Tracing a nanobody interface on an MJ0042 family protein

The surface covered by this nanobody combined short strands with loops, including stretches near both ends of the target chain. The target was an MJ0042 family finger-like domain-containing protein from Micromonosporaceae, or possibly one domain of it. All structures and binding effects here were predicted, not measured, and may be mistaken.

Target sequence: MPPDMRLRCTVCGQDYLAPYRNTVNGERFLLCAECDSVWLPGDDTSRPSGHSLSTVFAGHQFRPDEGDWDLIEPVPDGG

Starting nanobody: QVQLQESGGGLVQAGGSLRLSCAASGNIRSIFLEGWYRQAPGKERELVAGIILGEYTNYADSVKGRFTISRDNAKNTVYLQMNSLKPEDTAVYYCAVLLLKGGNLREAKDYWGQGTQVTVSS

In silico complex, binder last:
């Protein structure tokens, strides 16, 4: 049986990593939607991340009712 | 359709090196993961090394520091440089890719090569 090729979060173990885009700077990243852990380009996904959505947007000036999740979007076609 | 062809396997003494190659052909777009899995007799197939979205890596703890994955974009070829080989590295090594469809991992499709034997003797 072929294995599941999806990558499980190495921080919480509860979800798979999925690609998102930072809409503020246009950069892609991998995210665990369960614990908000973030892997940036060049990171080793087999190790726990040193980033989260809150650290990615720590210096951002949020509008009222705006949160971290409003500033990201799923990668729509992987490409 | 995507087709994967591995090469570079063989018999090597412990401490030696091998370089595996995986040539990909067909309609290749939207790669989430490309890389190498291995399966020893009686064991489950495990991820050895992968390149994710062309920018991230994942290595099994047992090979970290000894194996290096790389890609030649012009040739659509992924390499696994295997140094300091040990008898426990003996396995069939499979090239694999996971292609995204519609930007969602639930719609991803996997492709596999037929495998290449690596045998490390003491």
């Amino acid at each position: 049986m072929p294995p599941d090729m999806r990558l499980r979060c190495t921080v919480c173990g509860q979800d798979y990593l999925a690609p998102y885009r930072n809409t503020v700077n246009g950069e892609r990243f991998l995210l665990c939607a369960e614990c908000d852990s973030v892997w940036l380009p060049g990171d080793d996904t087999s190790r726990p991340s040193g980033h989260s959505l809150s650290t990615v947007f720590a210096g951002h000036q949020f509008r009222p009712d705006e949160g971290d999740w409003d500033l990201i979007e799923p990668v729509p076609d992987g490409g | 359709q995507v087709q994967l062809q591995e090469s570079g396997g063989g018999l090597v003494q412990a401490g030696g090196s091998l370089r595996l190659s995986c040539a990909a052909s067909g309609n290749i777009r939207s790669i989430f993961l490309e890389g190498w899995y291995r399966q020893a007799p009686g064991k489950e197939r495990e991820l050895v090394a992968g390149i994710i979205l062309g920018e991230y890596t994942n290595y099994a703890d047992s090979v970290k520091g000894r194996f290096t994955i790389s890609r030649d974009n012009a040739k659509n070829t992924v390499y696994l440089q295997m140094n300091s080989l040990k008898p426990e590295d003996t396995a069939v090594y499979y090239c694999a890719v996971l292609l995204l469809k519609g930007g969602n991992l639930r719609e991803a499709k996997d492709y596999w090569g037929q495998g290449t034997q690596v045998t490390v003797s003491s």

Residues are numbered sequentially along each chain, not by an antibody scheme. Every replacement was made in the binder, on the running best. At first that was the starting nanobody, which the model could not place reliably on the target.

1. L98T, in CDR3, was predicted to weaken binding. It exchanged leucine for a smaller, more polar side chain, but neither version had a dependable pose, so contacts could not explain the decline.

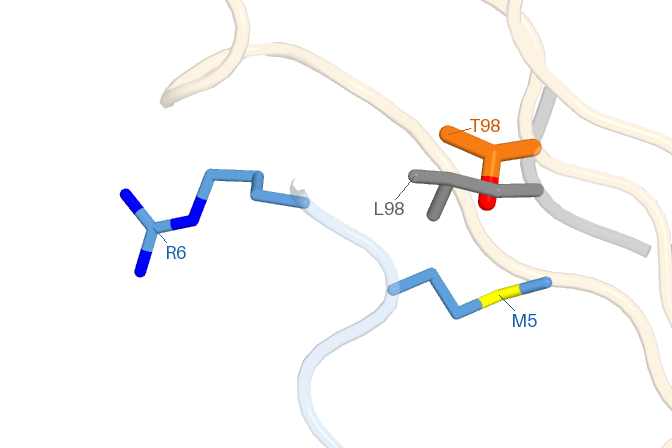
L98T near target M5 and R6, with the old side chain gray, the new one orange and target residues blue. Throughout, dashed lines are the polar contacts of just the one model drawn; only those that persist from model to model count as bonds in the text.

2. I52L+E55D+T57N, all in CDR2, scored below the running best. Each replacement was chemically conservative, yet the placement remained uncertain and none could be singled out as the cause.

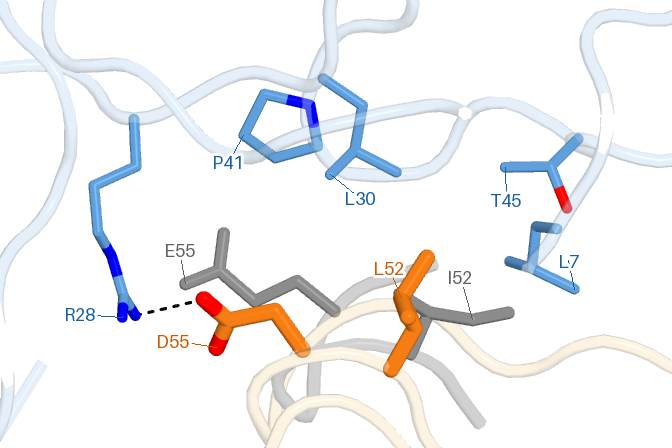
I52L and E55D with target L7, R28, L30, P41 and T45.

3. L98M left the modelled interaction essentially unchanged. The methionine lay against target M5, a pairing of flexible nonpolar chains. Set beside the threonine result, this suggested that position 98 preferred a larger hydrophobic residue. Leucine stayed.

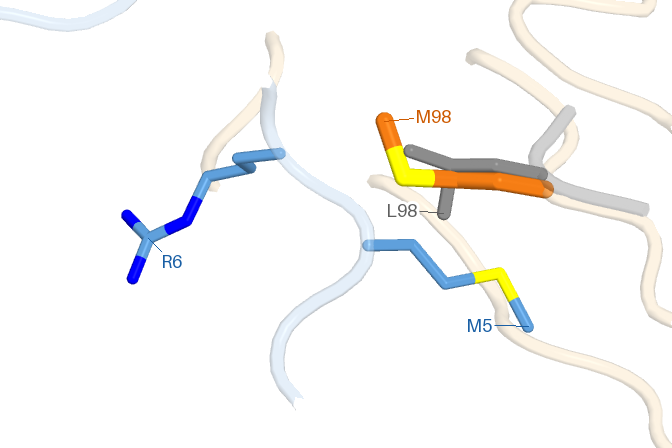
L98M with target M5 and R6.

4. L105E, in CDR3, scored about level with the running best. The new carboxylate sat near target D15, where like charges would repel, though no net penalty appeared against the poorly placed start. It was not kept.

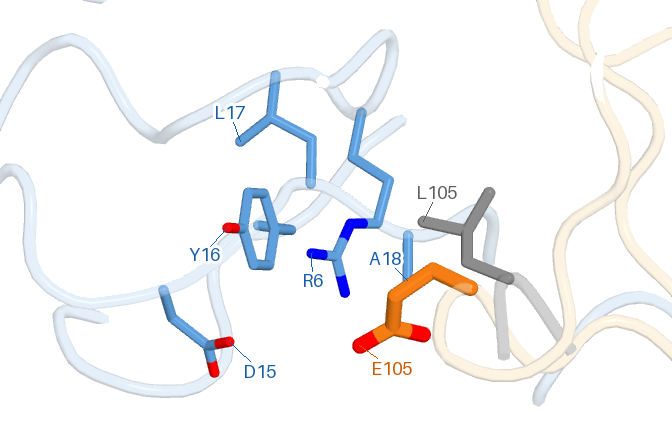
L105E with target R6, D15, Y16, L17 and A18.

5. L33A+Y56F+G103R, one replacement in each CDR, made little difference to predicted binding. The pose was still unresolved, leaving it unclear whether the changes were inert or cancelled one another. The start remained the running best.

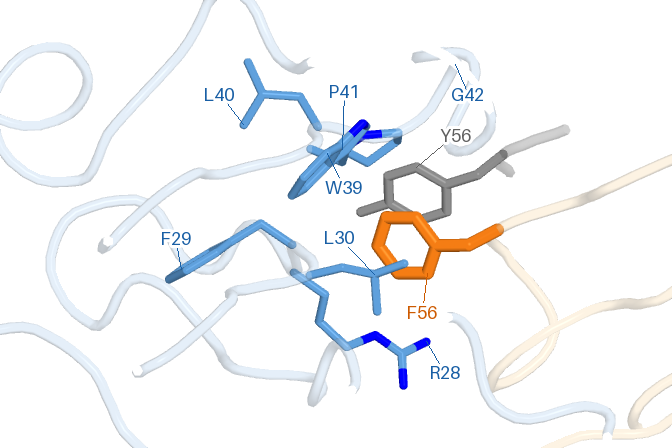
Y56F with target R28, F29, L30, W39, L40 and P41.

6. Y56F alone was predicted to strengthen binding and became the running best. The binder now had a defined position, with this CDR2 ring nestled among target F29, L30, W39, L40 and P41. Tyrosine differs only by a hydroxyl, which was probably costly to bury in such nonpolar surroundings. The result also implied that L33A, G103R or both had masked the benefit in design 5.

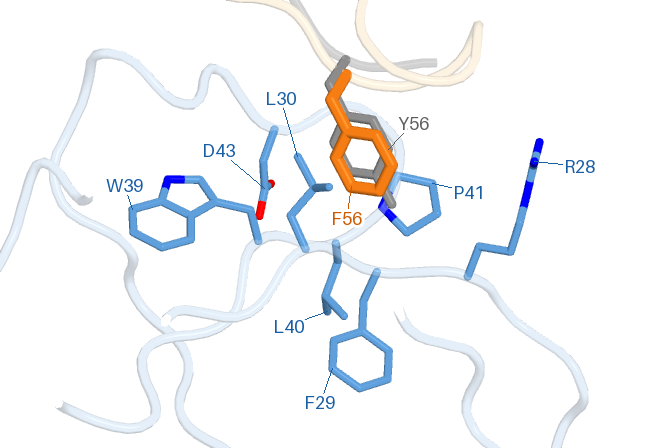
Y56F with target F29, L30, W39, L40 and P41.

7. With I52Y+K101R, the modelled interaction got weaker. Binder I52 had rested against target L7 and L30, while K101 in CDR3 had no consistent partner. Afterwards the pose became unreliable again. A bulky tyrosine crowding the two leucines was a plausible cause, although the replacements were not separated.

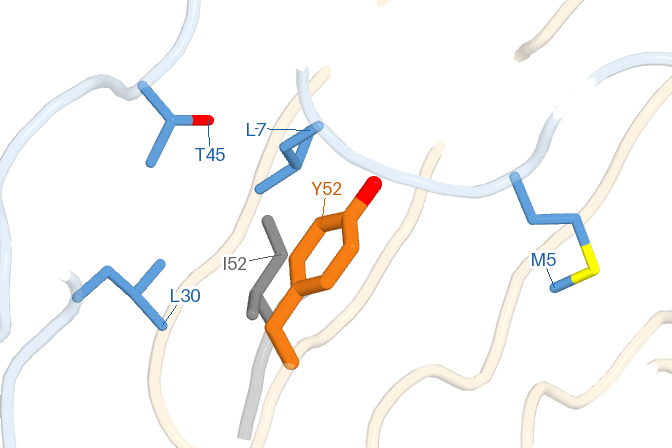
I52Y with target M5, L7, L30 and T45.

8. K101R+G103R was computed to be unfavorable. Position 101 still found no lasting partner. Binder G103 had formed a backbone hydrogen bond with target P76, and the arginine traded it for a salt bridge to target D77. Binder L105 also left target A18. The new charge pair, even with relief of a repulsion between binder R106 and target R6, apparently did not repay these losses.

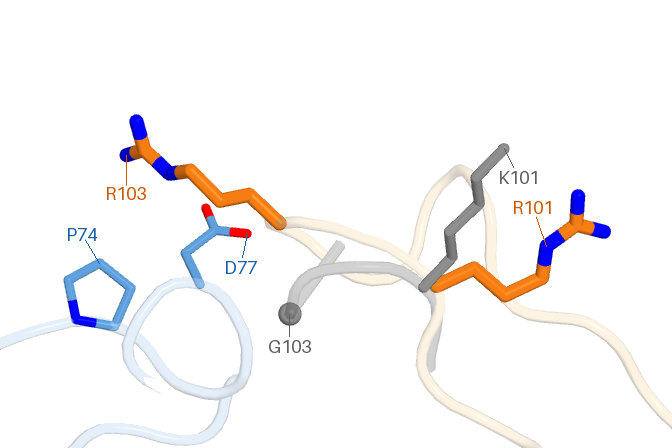
G103R and K101R with target P74 and D77, the old binder laid onto the new pose.

9. E55I+N58I+L105V scored far above the running best and replaced it. In CDR2, I55 gave up the glutamate's salt bridge to target R28 and a backbone bond to G42, lying instead against target R28 and P41. Binder I58 lost a hydrogen bond to target T45 but stayed beside S46. In CDR3, V105 kept target A18, reached Y16 and made a backbone hydrogen bond to R6. Binder L53 and F56 gained contact with target L30 and T45 respectively, and binder D61 paired with target R47, while binder T57 lost its hydrogen bonds. Better nonpolar fit seemingly outweighed the lost polar bonds, but the credit belonged to the set.

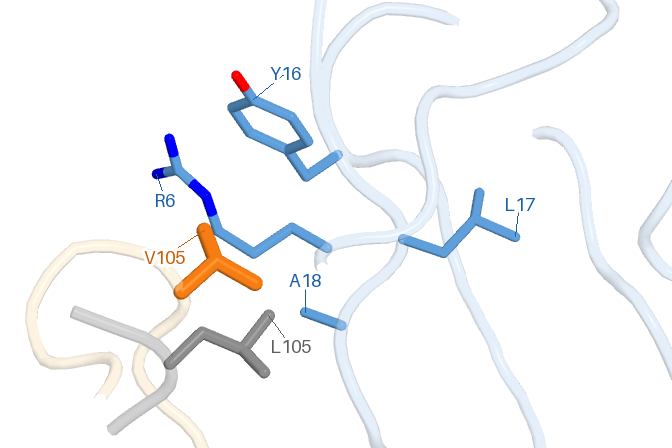
L105V with target R6, Y16, L17 and A18.

10. G103R by itself was predicted to impair binding. The glycine had brushed target A18, P19, V75 and D77, whereas arginine only grazed target P74. Binder V105 lost its hold on target R6 and Y16, which binder R106 took over, and binder A108 left R6 too. Glycine permits backbone angles that other residues resist, so replacing it may have reshaped CDR3.

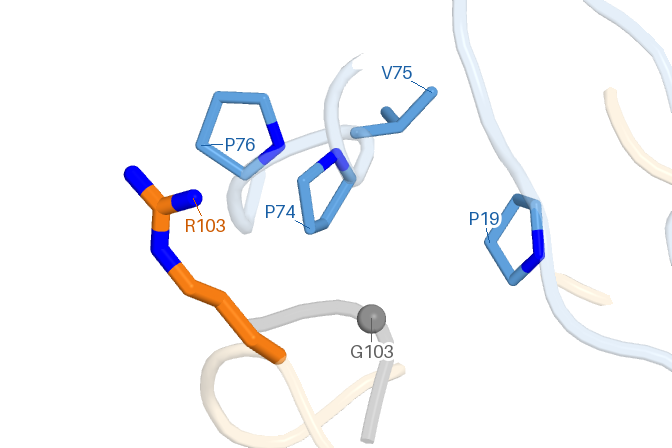
G103R with target P19, P74, V75 and P76.

11. R29F+F32Y+A108N scored below the running best. In CDR1, position 29 only skimmed target G78 with either residue. Binder F32 had contacted target L7, P19 and L30, but tyrosine kept only P19 and hydrogen-bonded to the backbone of target L17. In CDR3, N108 loosened the alanine's contact with target R6. Binder L33 and W112 also lost target L7 and P2 respectively, leaving several possible causes.

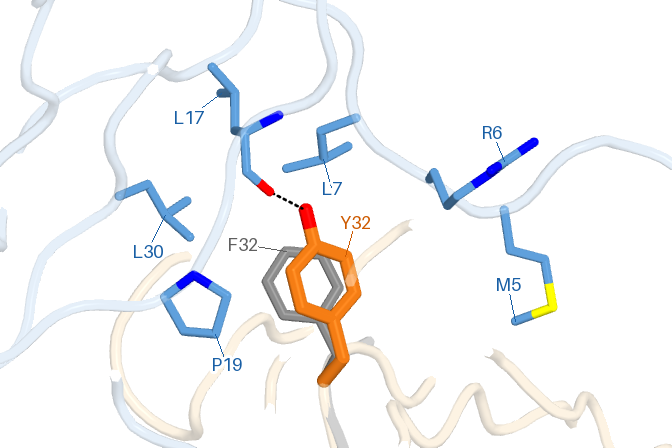
F32Y with target L7, L17, P19 and L30.

12. For F32Y alone, the modelled interaction again got weaker. The same bond to the target L17 backbone appeared, the ring again left target L7 and L30, and binder L33 lost L7. The salt bridge from binder D61 to target R47 also went. Satisfying the hydroxyl seemed to draw the ring out of its hydrophobic seat, echoing the preference for phenylalanine at position 56.

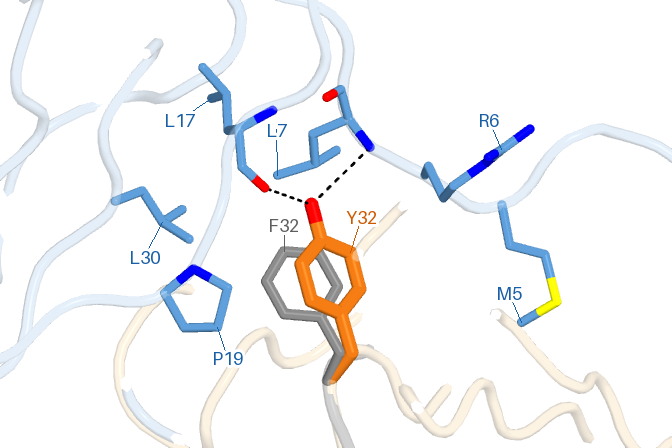
F32Y with target M5, R6, L7, L17, P19 and L30.

13. I58R+D110Q was computed to be favorable and was carried forward. Binder R58 touched target T45 as well as S46. In CDR3, D110 had hardly reached target M5, whereas glutamine lay against it and hydrogen-bonded to the backbones of target P3 and M5. Glutamine is longer than aspartate and can donate hydrogen bonds, which may have suited this stretch of backbone. Binder S30 lost contact with target D77. Either replacement, or both, could have supplied the gain.

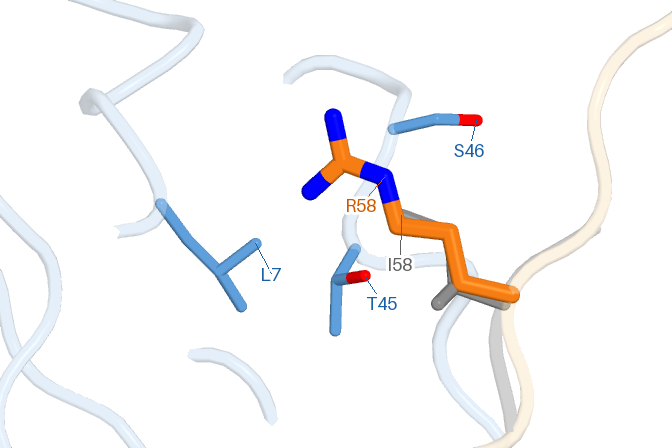
I58R with target L7, T45 and S46.

14. L53F+I55P, both in CDR2, was predicted to weaken binding. The larger F53 kept target P19 and L30 and also touched R28 and V75, but lost the leucine's backbone hydrogen bond to R28. Proline at 55 retained target P41 and let go of R28, while binder F56 exchanged target T45 for F29. Ring bulk or proline's rigid backbone may have disturbed the loop.

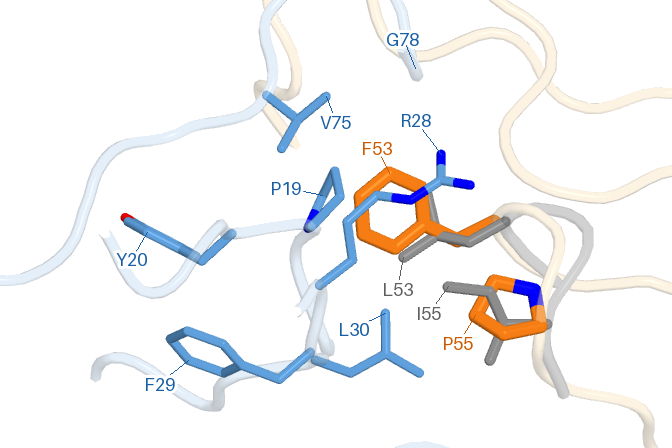
L53F and I55P with target P19, R28, F29, L30 and V75.

15. F56R+L100Q scored far below the running best. Binder F56 had touched target L30, W39, L40, P41 and T45; arginine kept L30 and bonded to the L40 backbone. In CDR3, Q100 abandoned the leucine's contact with target P19 for a bond to the target L17 backbone. Binder I52, L53 and I55 all lost interactions, although binder R58 and G102 gained hydrogen bonds. Putting polar groups into two hydrophobic sites probably drove the loss, in unknown shares.

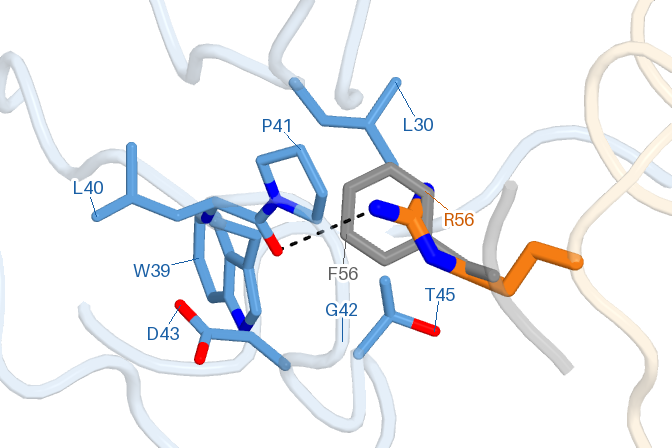
F56R with target L30, W39, L40, P41 and T45.

16. With I55E+Q110T, the modelled interaction got much weaker. Glutamate restored the salt bridge to target R28 but lost the isoleucine's nonpolar contacts with R28 and P41. The shorter T110 still touched target M5, without the bonds to the P3 and M5 backbones. Binder F56 slipped from target W39 and T45 toward F29. Both replacements undid parts of earlier gains, and either could have dominated.

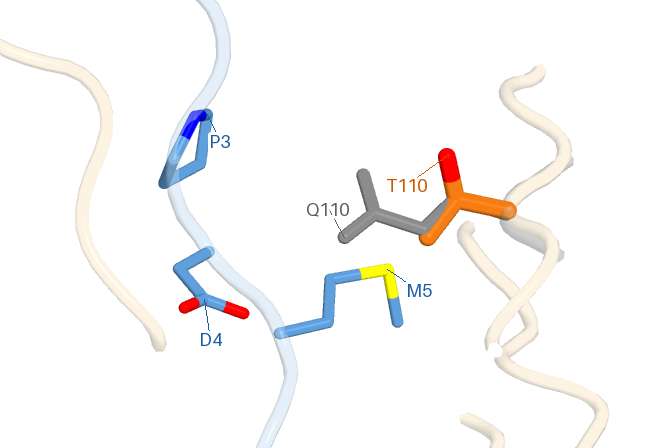
Q110T with target P3, D4 and M5.

The best design overall was design 13, which carried E55I+Y56F+N58R+L105V+D110Q relative to the start. It scored far above the starting nanobody and had a confidently modelled interface.

Final nanobody: QVQLQESGGGLVQAGGSLRLSCAASGNIRSIFLEGWYRQAPGKERELVAGIILGIFTRYADSVKGRFTISRDNAKNTVYLQMNSLKPEDTAVYYCAVLLLKGGNVREAKQYWGQGTQVTVSS

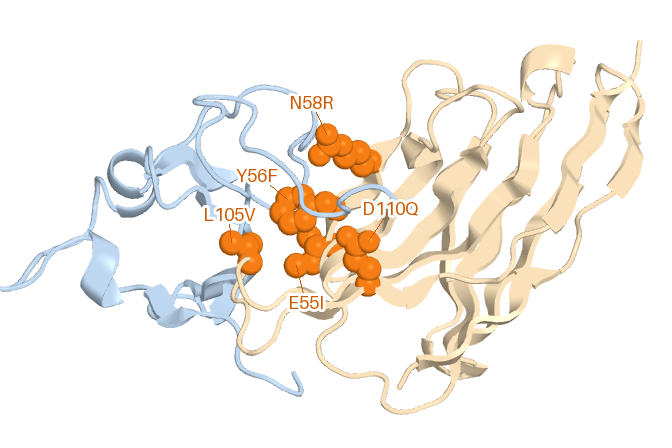
The whole final complex, with the target pale blue, the binder pale orange and side chains that differ from the start as orange spheres.

Above all, the predictions favored nonpolar side chains over the target patch formed by L7, P19, L30, W39, L40 and P41. The clearest evidence was for phenylalanine at binder positions 32 and 56, each compared directly with tyrosine. Aliphatic residues at binder 33, 52, 53, 55 and 100 surrounded them, though these were only varied in combination.

A second contact area ran along the target's N-terminal segment. There the predictions favored leucine or methionine at binder 98 against target M5, with framework Y37, R45 and W112 also covering that segment. Glycine was preferred to arginine at binder 103. With less certain individual credit, the best design had V105 beside target Y16 and A18, Q110 bonding to the target backbone, and R58 along target T45 and S46. Binder K64 and R106 formed salt bridges with target D44 and D15.

The predictions argued against hydroxyls on the two central rings, polar or charged groups in the hydrophobic patch, and bulk or proline that might distort CDR2. A new salt bridge or hydrogen bond repeatedly failed to make up for lost nonpolar contact.